# Side-chain chemistry at an antibody interface with human BolA-like protein 2

The largely helical site considered here on human BolA-like protein 2 poses a mixed chemical problem. Exposed leucines, alanines and prolines lie among charged and amide side chains, so a binder must cover nonpolar surface while compensating polar groups for the water they lose. All structures and binding effects described below come from computation, not measurement.

Target sequence: MELSAEYLREKLQRDLEAEHVEVEDTTLNRCSCSFRVLVVSAKFEGKPLLQRHRLVNACLAEELPHIHAFEQKTLTPDQWARERQK

Starting antibody Fv: VH: EVQLVQSGAEVKKPGESLKISCKGSGYSFTDSVMGWVRQMPGKGLEWMGDILVKELSAYYSEKFKVQVTISADKSISTAYLQWSSLKASDTAMYYCARDPGSYLFYYDYWGQGTLVTVSS VL: DIVMTQTPLSLSVTPGQPASISCRSSQSLQLSKTISLLHWYLQKPGQSPQLLIYEASKRFEGVPDRFSGSGSGTDFTLKISRVEAEDVGVYYCMQMNVDSSTFGQGTKVEIK

Here is the predicted structure of the unmutated complex.
Amino acid sequence: MELSAEYLREKLQRDLEAEHVEVEDTTLNRCSCSFRVLVVSAKFEGKPLLQRHRLVNACLAEELPHIHAFEQKTLTPDQWARERQK
Amino acid sequence: EVQLVQSGAEVKKPGESLKISCKGSGYSFTDSVMGWVRQMPGKGLEWMGDILVKELSAYYSEKFKVQVTISADKSISTAYLQWSSLKASDTAMYYCARDPGSYLFYYDYWGQGTLVTVSS
Amino acid sequence: DIVMTQTPLSLSVTPGQPASISCRSSQSLQLSKTISLLHWYLQKPGQSPQLLIYEASKRFEGVPDRFSGSGSGTDFTLKISRVEAEDVGVYYCMQMNVDSSTFGQGTKVEIK
């Protein structure tokens, strides 16, 4: 199993045409792997949060069954630009 | 184990408001999605919408988008389906159903149903 | 808007005989090469729906192995190898994607 932060980042960036992706490995024990991701994509524009999360989940459908805990934050490019200007 | 317990049957008149509930237990309510499904008498199942509980973010079927409100109260692990003004055509059985969250695209457990009867 | 079409709409089966239900979608339900977002539910008389098969072919916990699912793309099948009295009810196929969820019309299964 090659589930790594870099693998997930590359896949999310490619498949969601993301402007920015951050992946944090949050694994707390050796028996499971866990991740927190931030995904910035124009594909999220006009979509409620649940729908955005489902887009990420659809992208990672093959990987998610092997991930113990998965947290995500999904931003539009405009939302990301505003967060960086704080 | 996982249980979804819905509020009891309702008999209402057209124009009245109504809020029915679905209490989840035996799992992390906050980390899941709750859906609502309508079944009119003698008919099949119709998806109404879902709520992402952690963020209290609802997403609706276009058919039901302006007809109902979906909400939740994390502190008591309860989801709600709500009408501001009932119509006779709202007479149906209403089910809540759990999508266990982050990577699933299906409902695994269902509530027992709440029968709503709207008649003059 | 995805249309889900089940055939037959009604089925009478002699106990112990096999049953087969078809579900066809207006669009491909493939999420990936190995994952189809097509699920099967049984609603027994007077009860709420219960999950039988998820992702086209995976049996949900506690579901007897006489139930099996197959198919991909737009054509899916639920099979019951030997129908028992407790299998009576209405069977629904269902899709859930990013945009919406849609149920088939249902197939009523009765014992003859």

Binder residues are labelled HC (heavy chain) or LC (light chain) and numbered sequentially along each chain; unlabelled residues belong to the target. Initially, CDR-H2 covers Pro48, Leu49 and Leu50, while HC Asp50 and HC Asp99 form salt bridges with Arg54. CDR-H3 reaches Asn57, Ala58, Leu64 and Pro65. CDR-L1 meets Ala58, Ala61 and Glu62, and CDR-L3 meets Gln51, Arg54 and Leu55.

## HC Gly101 to Arg, HC Phe105 to Trp, LC Thr34 to Asn

In prediction, this variant looks like a far better binder than the starting design, and it becomes the running best. In CDR-H3, HC Gly101 only grazes Asn57, whereas arginine reaches the His68 backbone with a hydrogen bond. HC Trp105 lays a larger ring against Arg54, Asn57 and Ala58. These changes apparently outweigh losing the HC Asp99 salt bridge and the LC Thr34 hydrogen bond to Glu62, although no substitution can be credited alone.

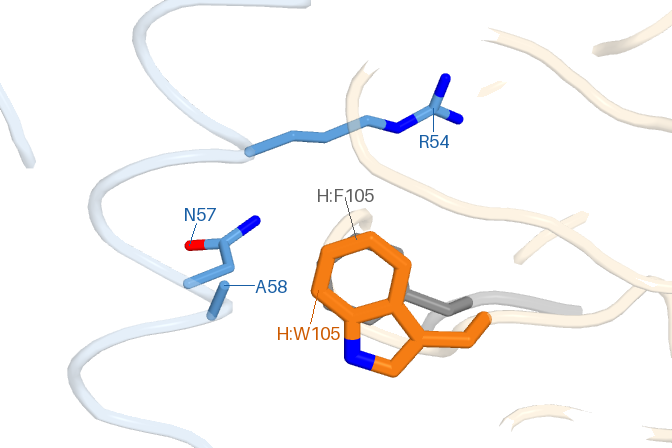
HC Phe105 to Trp beside Arg54, Asn57 and Ala58, with the old side chain gray, the new one orange and target residues blue. Each close-up shows one of several predicted models, with close polar atoms joined by dashes; the text counts only contacts that most of the models share.

## HC Ser57 to Asp, HC Ser102 to Ile, LC Phe60 to Ala, LC Ser101 to Leu

The predicted call is worse than the running best. HC Asp57 adds hydrogen bonds to the Leu49 and Leu50 backbone, but nearby HC Asp50 loses Leu50 and HC Leu52 loses His53, suggesting looser CDR-H2 packing. HC Ile102 preserves the backbone hydrogen bond to Asn57, and neither LC position steadily engages the target.

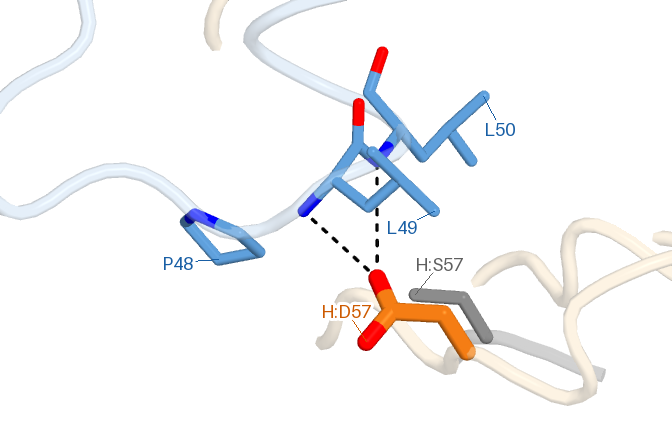
HC Ser57 to Asp beside Pro48, Leu49 and Leu50.

## HC Leu52 to Tyr, HC Tyr103 to His, HC Trp105 to Leu

These substitutions yield a binder predicted to grip far less firmly than the running best. The original side chains cover much of the site, from Leu49 through Arg54 to Leu64. The variant cannot be placed reliably, so disrupted shape complementarity is only a plausible cause.

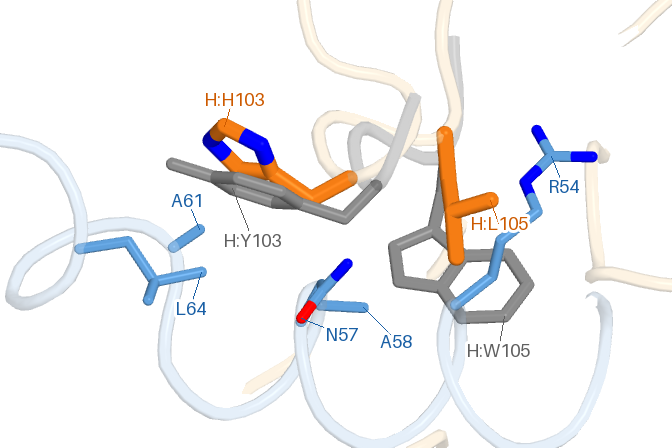
HC Tyr103 to His and HC Trp105 to Leu near Arg54, Asn57 and Leu64, with the old binder superposed on the new pose.

## HC Leu104 to Gln, HC Trp105 to Tyr, LC Met96 to Glu, LC Ser100 to Glu

As modelled, this variant looks far worse than the running best, and its binding geometry is uncertain. Of the replaced residues, only HC Trp105 makes substantial contact, while LC Met96 brushes Arg54. Desolvating the added polar groups may be costly, even with an arginine nearby.

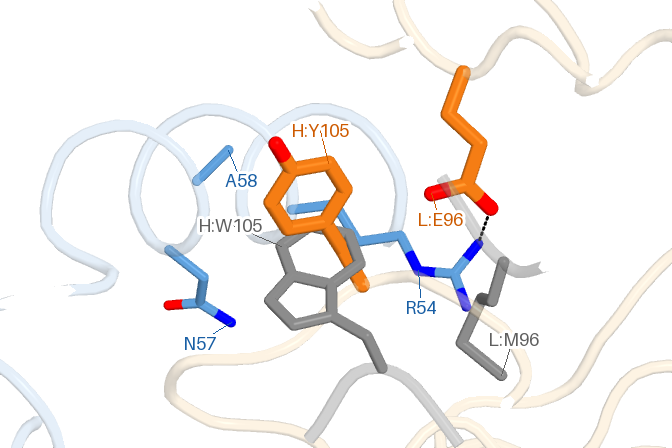
HC Trp105 to Tyr and LC Met96 to Glu beside Arg54, Asn57 and Ala58.

## HC Ser57 to Tyr, LC Leu31 to Asn, LC Asp99 to Ile

The computed call is far worse, with no dependable structure for the complex. The variant puts bulk beside Leu49, makes the residue covering Ala58 and Ala61 polar, and removes a hydrogen-bond partner of Gln51. Any of these could be responsible.

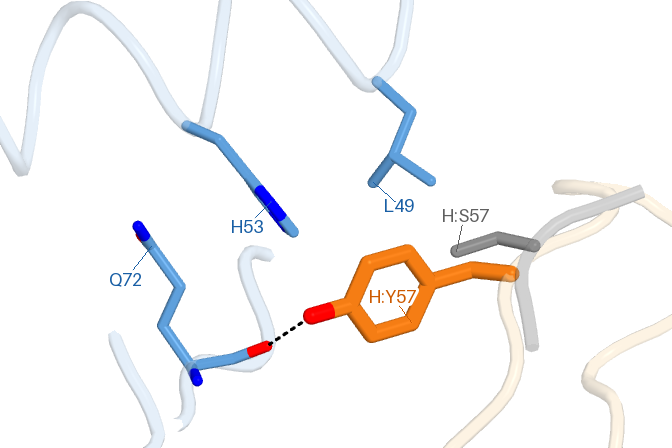
HC Ser57 to Tyr near Leu49, His53 and Gln72, with the old binder overlaid on the new pose.

## HC Ala58 to Thr, HC Asp99 to Leu, HC Ser102 to Pro, LC Ser101 to Val

This combination yields a binder expected to grip slightly more firmly, and it becomes the running best. The new residues make marginal contact at most, and HC Pro102 gives up the backbone hydrogen bond to Asn57. The benefit may be indirect: HC Ser57 now bonds to the Leu50 backbone, HC Tyr103 regains Pro65, and LC Asn34 gains a backbone hydrogen bond to Glu62. Some packing against Leu49 and Leu50 is lost.

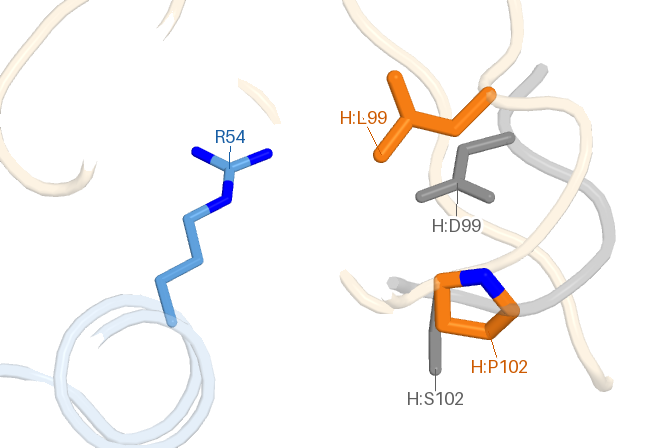
HC Ser102 to Pro and HC Asp99 to Leu, shown with Arg54.

## HC Val33 to Phe, HC Tyr59 to Trp, LC Asn34 to Arg

This variant looks like a far worse binder than the running best in prediction. HC Phe33 fills space against Leu50 and Arg54, and LC Arg34 pairs ionically with Glu62 in place of hydrogen bonds. However, HC Trp59 loses the tyrosine's Pro48 contact and Gln51 hydrogen bond, and the salt bridge from HC Asp50 to Arg54 disappears. The larger rings may crowd this polar arrangement.

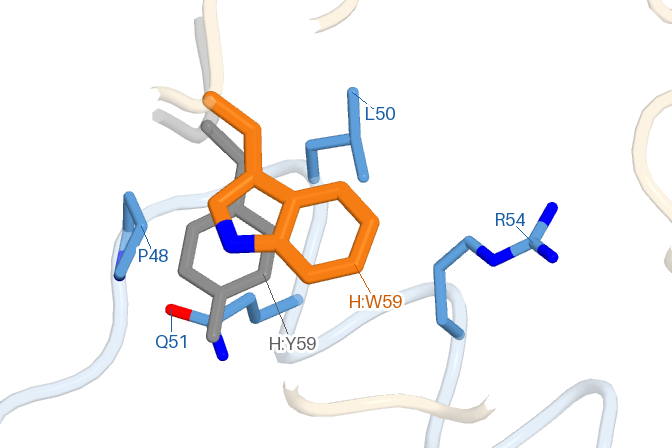
HC Tyr59 to Trp beside Pro48, Leu50, Gln51 and Arg54.

## HC Asp31 to Asn, HC Trp105 to Phe, LC Asn34 to Thr

The predicted call is no appreciable difference, so the running best stands. HC Phe105 covers the same residues as tryptophan, LC Thr34 still hydrogen-bonds to Glu62, and HC Asn31 lies away from the interface. The tolerance of both reversions hints that HC Arg101 matters to the earlier gain, although the background has changed.

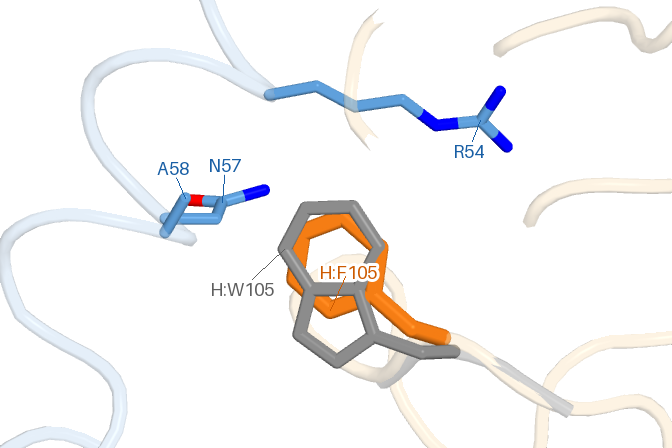
HC Trp105 to Phe beside Arg54, Asn57 and Ala58.

## HC Asp50 to Leu, HC Tyr59 to Leu, HC Trp105 to Glu

These substitutions yield a binder computed to hold the target far less firmly, in no well-defined orientation. Arg54 is deprived of both its original counter-charge and its aromatic cover, and Gln51 of the tyrosine hydroxyl. The new glutamate apparently cannot compensate.

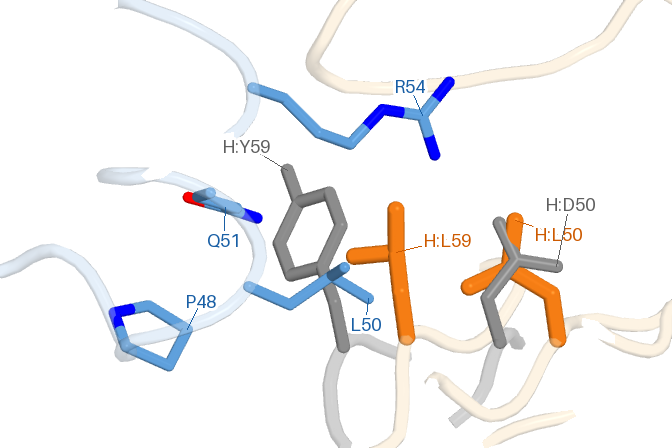
HC Tyr59 to Leu and HC Asp50 to Leu near Leu50, Gln51 and Arg54.

## HC Ser28 to Thr, HC Leu104 to Ser, LC Ser36 to Thr

The modelled variant looks slightly better and is carried forward as the running best. None of these loop positions contacts the target steadily, before or after. LC Lys33 gains a backbone hydrogen bond to Glu62 while LC Ile35 loses contact with it, an exchange that does not clearly explain the improvement.

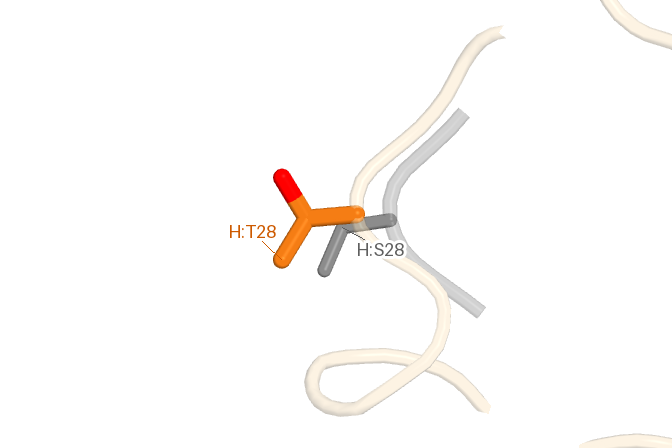
HC Ser28 to Thr, with no target residue near enough to draw.

## HC Ser57 to Ile, HC Tyr59 to Thr, HC Arg101 to His, HC Trp105 to Thr

Here the computed call is far worse, and the new contacts cannot be trusted. HC Arg101 has no stable contact in the running best, so likelier causes are the lost rings over Leu50 and Arg54, or the missing serine hydroxyl at the Leu50 backbone.

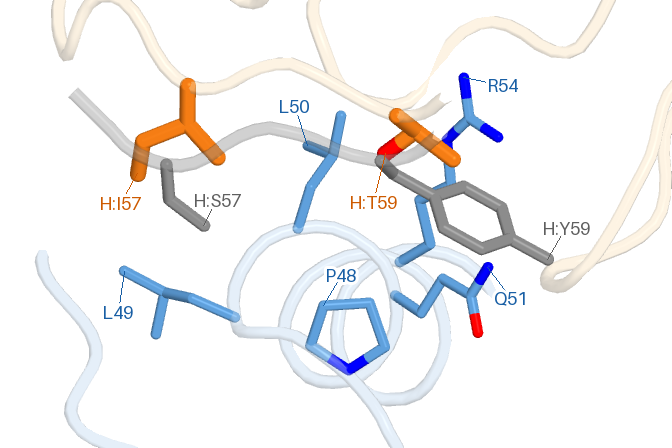
HC Tyr59 to Thr and HC Ser57 to Ile near Pro48, Leu49, Leu50 and Gln51.

## HC Glu55 to Asp, HC Tyr59 to Thr, HC Pro102 to Gln, LC Ile35 to Leu

This set yields a binder predicted to grip less firmly than the running best. HC Thr59 retains Leu50 packing and the Gln51 hydrogen bond but no longer reaches Pro48. The other replacements keep their contacts. Hydrogen bonds from HC Ser57 to Leu50 and LC Asn34 to Glu62 also lapse, so several small losses may accumulate.

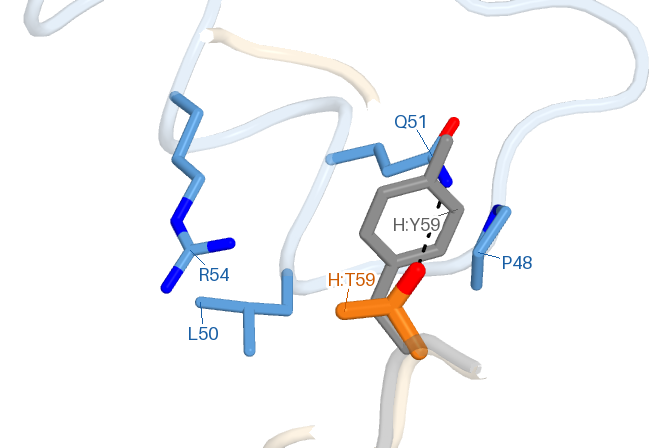
HC Tyr59 to Thr beside Pro48, Leu50, Gln51 and Arg54.

## HC Asp50 to Leu, HC Thr58 to Phe, LC Val98 to Gln

By computation, this variant looks far worse than the running best. HC Leu50 touches Arg54 but cannot balance its charge, a likely penalty as the arginine becomes more enclosed by the LC. LC Gln98 keeps the valine's contacts with Arg54 and Leu55, although with a polar side chain, and HC Phe58 still only skims Pro48.

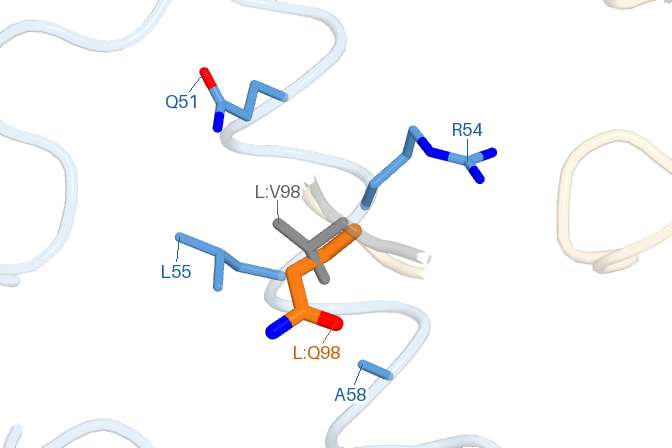
LC Val98 to Gln beside Gln51, Arg54, Leu55 and Ala58.

## HC Ser57 to Phe, HC Trp105 to Asp, LC Val98 to Ser

The predicted call is far worse, with no credible placement on the target. Small polar residues replace the cover over Arg54, Leu55 and Ala58, while phenylalanine cannot reproduce the serine's hydrogen bond to the Leu50 backbone. Both mismatches may contribute.

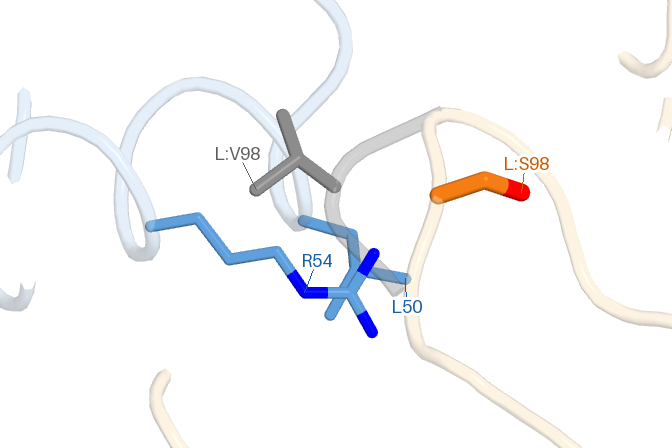
LC Val98 to Ser near Leu50 and Arg54, with the old binder superposed on the new pose.

## HC Asp50 to Ser, HC Ser57 to Trp, HC Tyr103 to Val

These changes yield a binder expected to grip less firmly than the running best. HC Trp57 trades a hydrogen bond for packing across Leu49, Leu50 and His53, and HC Val103 keeps Leu64 but loses Asn57 and Pro65. HC Ser50 forfeits the Arg54 salt bridge, which new hydrogen bonds from the CDR-H3 backbone may only partly replace.

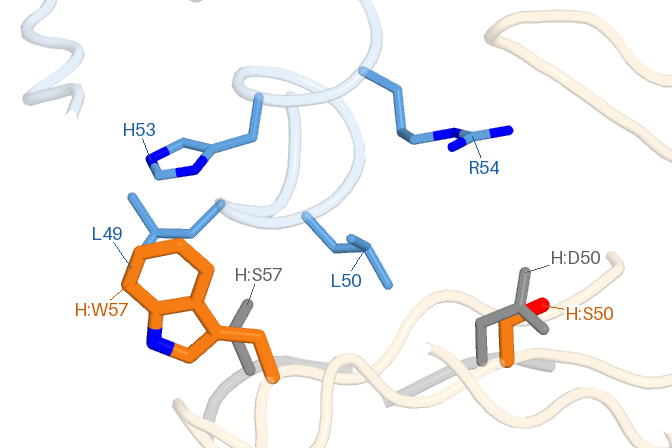
HC Ser57 to Trp and HC Asp50 to Ser near Leu49, Leu50, His53 and Arg54.

## HC Ser57 to Asp, HC Pro102 to Ile, LC Asn97 to Ser

In prediction, this variant looks neither better nor worse than the running best, which is retained. HC Asp57 bonds to the backbone of Leu49 as well as Leu50, perhaps gaining about as much as desolvating its charge costs. HC Ile102 and LC Ser97, like their predecessors, merely brush Asn57 and Arg54, respectively.

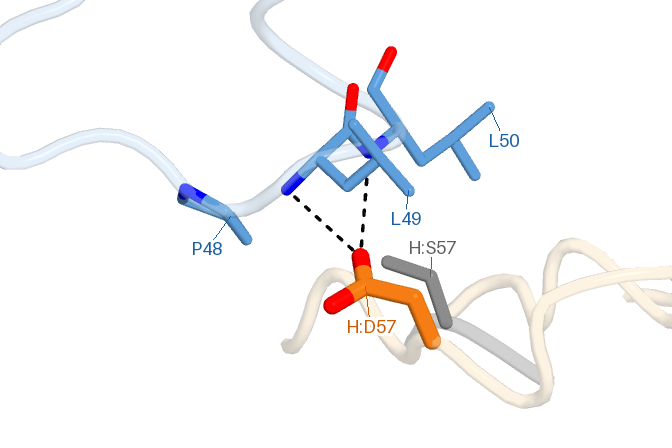
HC Ser57 to Asp, shown with Pro48, Leu49 and Leu50.

## HC Ser57 to Asp, HC Ser104 to Glu, LC Ile35 to Lys

The resulting binder is modelled to grip about as firmly as the running best and is not carried forward. HC Asp57 repeats its bonds to the target backbone, HC Glu104 has no persistent partner, and LC Lys35 maintains contact with Ala61, presumably through its methylene groups. These positions appear to tolerate charge.

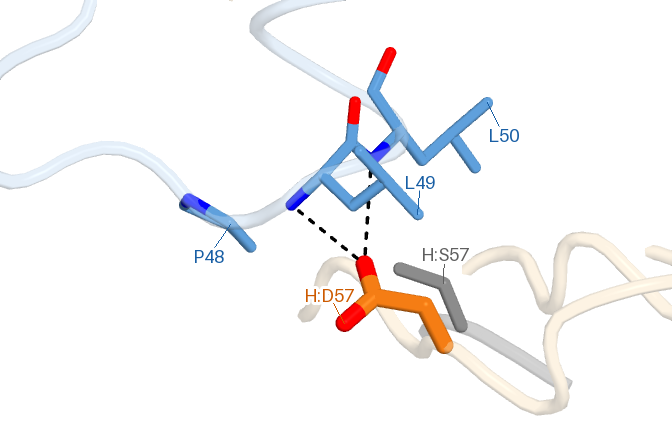
HC Ser57 to Asp near Pro48, Leu49 and Leu50.

## HC Tyr59 to Phe, HC Tyr103 to Ile, LC Ile35 to Tyr, LC Met96 to Tyr

The computed call is worse than the running best. LC Tyr35 extends from Ala61 to Glu62 and Pro65, and LC Tyr96 hydrogen-bonds to Arg54. These gains may be outweighed because HC Phe59 lacks the hydroxyl for Gln51 and HC Ile103 loses Pro65.

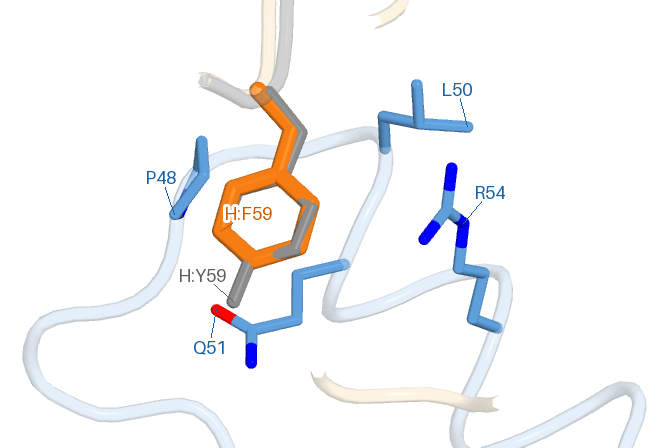
HC Tyr59 to Phe beside Pro48, Leu50, Gln51 and Arg54.

## The retained substitutions and the preferences of the site

The overall best design carries Thr28, Thr58, Leu99, Arg101, Pro102, Ser104 and Trp105 in the HC, and Asn34, Thr36 and Val101 in the LC. It is predicted to bind far better than the starting design, with a confidently modelled interface.

Final sequence: VH: EVQLVQSGAEVKKPGESLKISCKGSGYTFTDSVMGWVRQMPGKGLEWMGDILVKELSTYYSEKFKVQVTISADKSISTAYLQWSSLKASDTAMYYCARLPRPYSWYYDYWGQGTLVTVSS VL: DIVMTQTPLSLSVTPGQPASISCRSSQSLQLSKNITLLHWYLQKPGQSPQLLIYEASKRFEGVPDRFSGSGSGTDFTLKISRVEAEDVGVYYCMQMNVDSVTFGQGTKVEIK

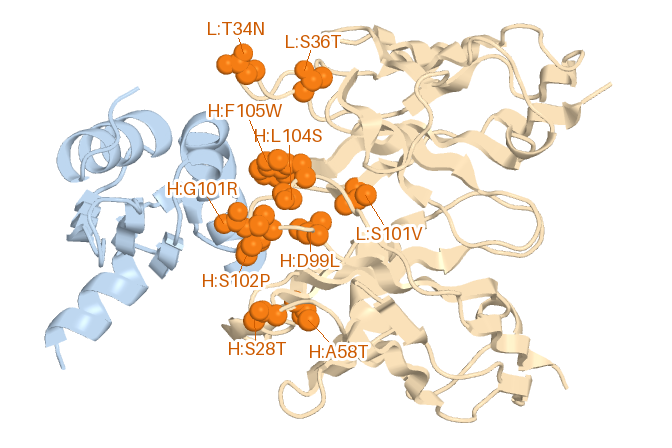
The final complex, with the target pale blue, the binder pale orange and side chains that differ from the start as orange spheres.

The predictions favor giving Arg54 both a carboxylate, at HC position 50, and a hydrophobic aromatic cover, tryptophan or phenylalanine, at HC position 105. They favor tyrosine at HC position 59, combining Pro48 and Leu50 packing with a Gln51 hydrogen bond, and at HC position 103, spanning Asn57, Leu64 and Pro65. HC position 57 suits a small hydrogen-bond acceptor, serine or aspartate, facing the target backbone.

In the favored models, nonpolar LC Leu31 covers Ala58 and Ala61, LC Val98 covers Leu55, and LC Asp99 bonds to Gln51. LC Ser32 and asparagine or threonine at LC position 34 supply hydrogen bonds to Glu62.

The predictions disfavor neutralizing HC Asp50, replacing either of those tyrosines, putting bulky residues at HC position 57, or putting small or polar ones at HC position 105. Because the substitutions occur in groups, these preferences remain inferences. Across the variants, extra contacts elsewhere do not appear to repay the loss of the HC Asp50 salt bridge or the aromatic contacts around it.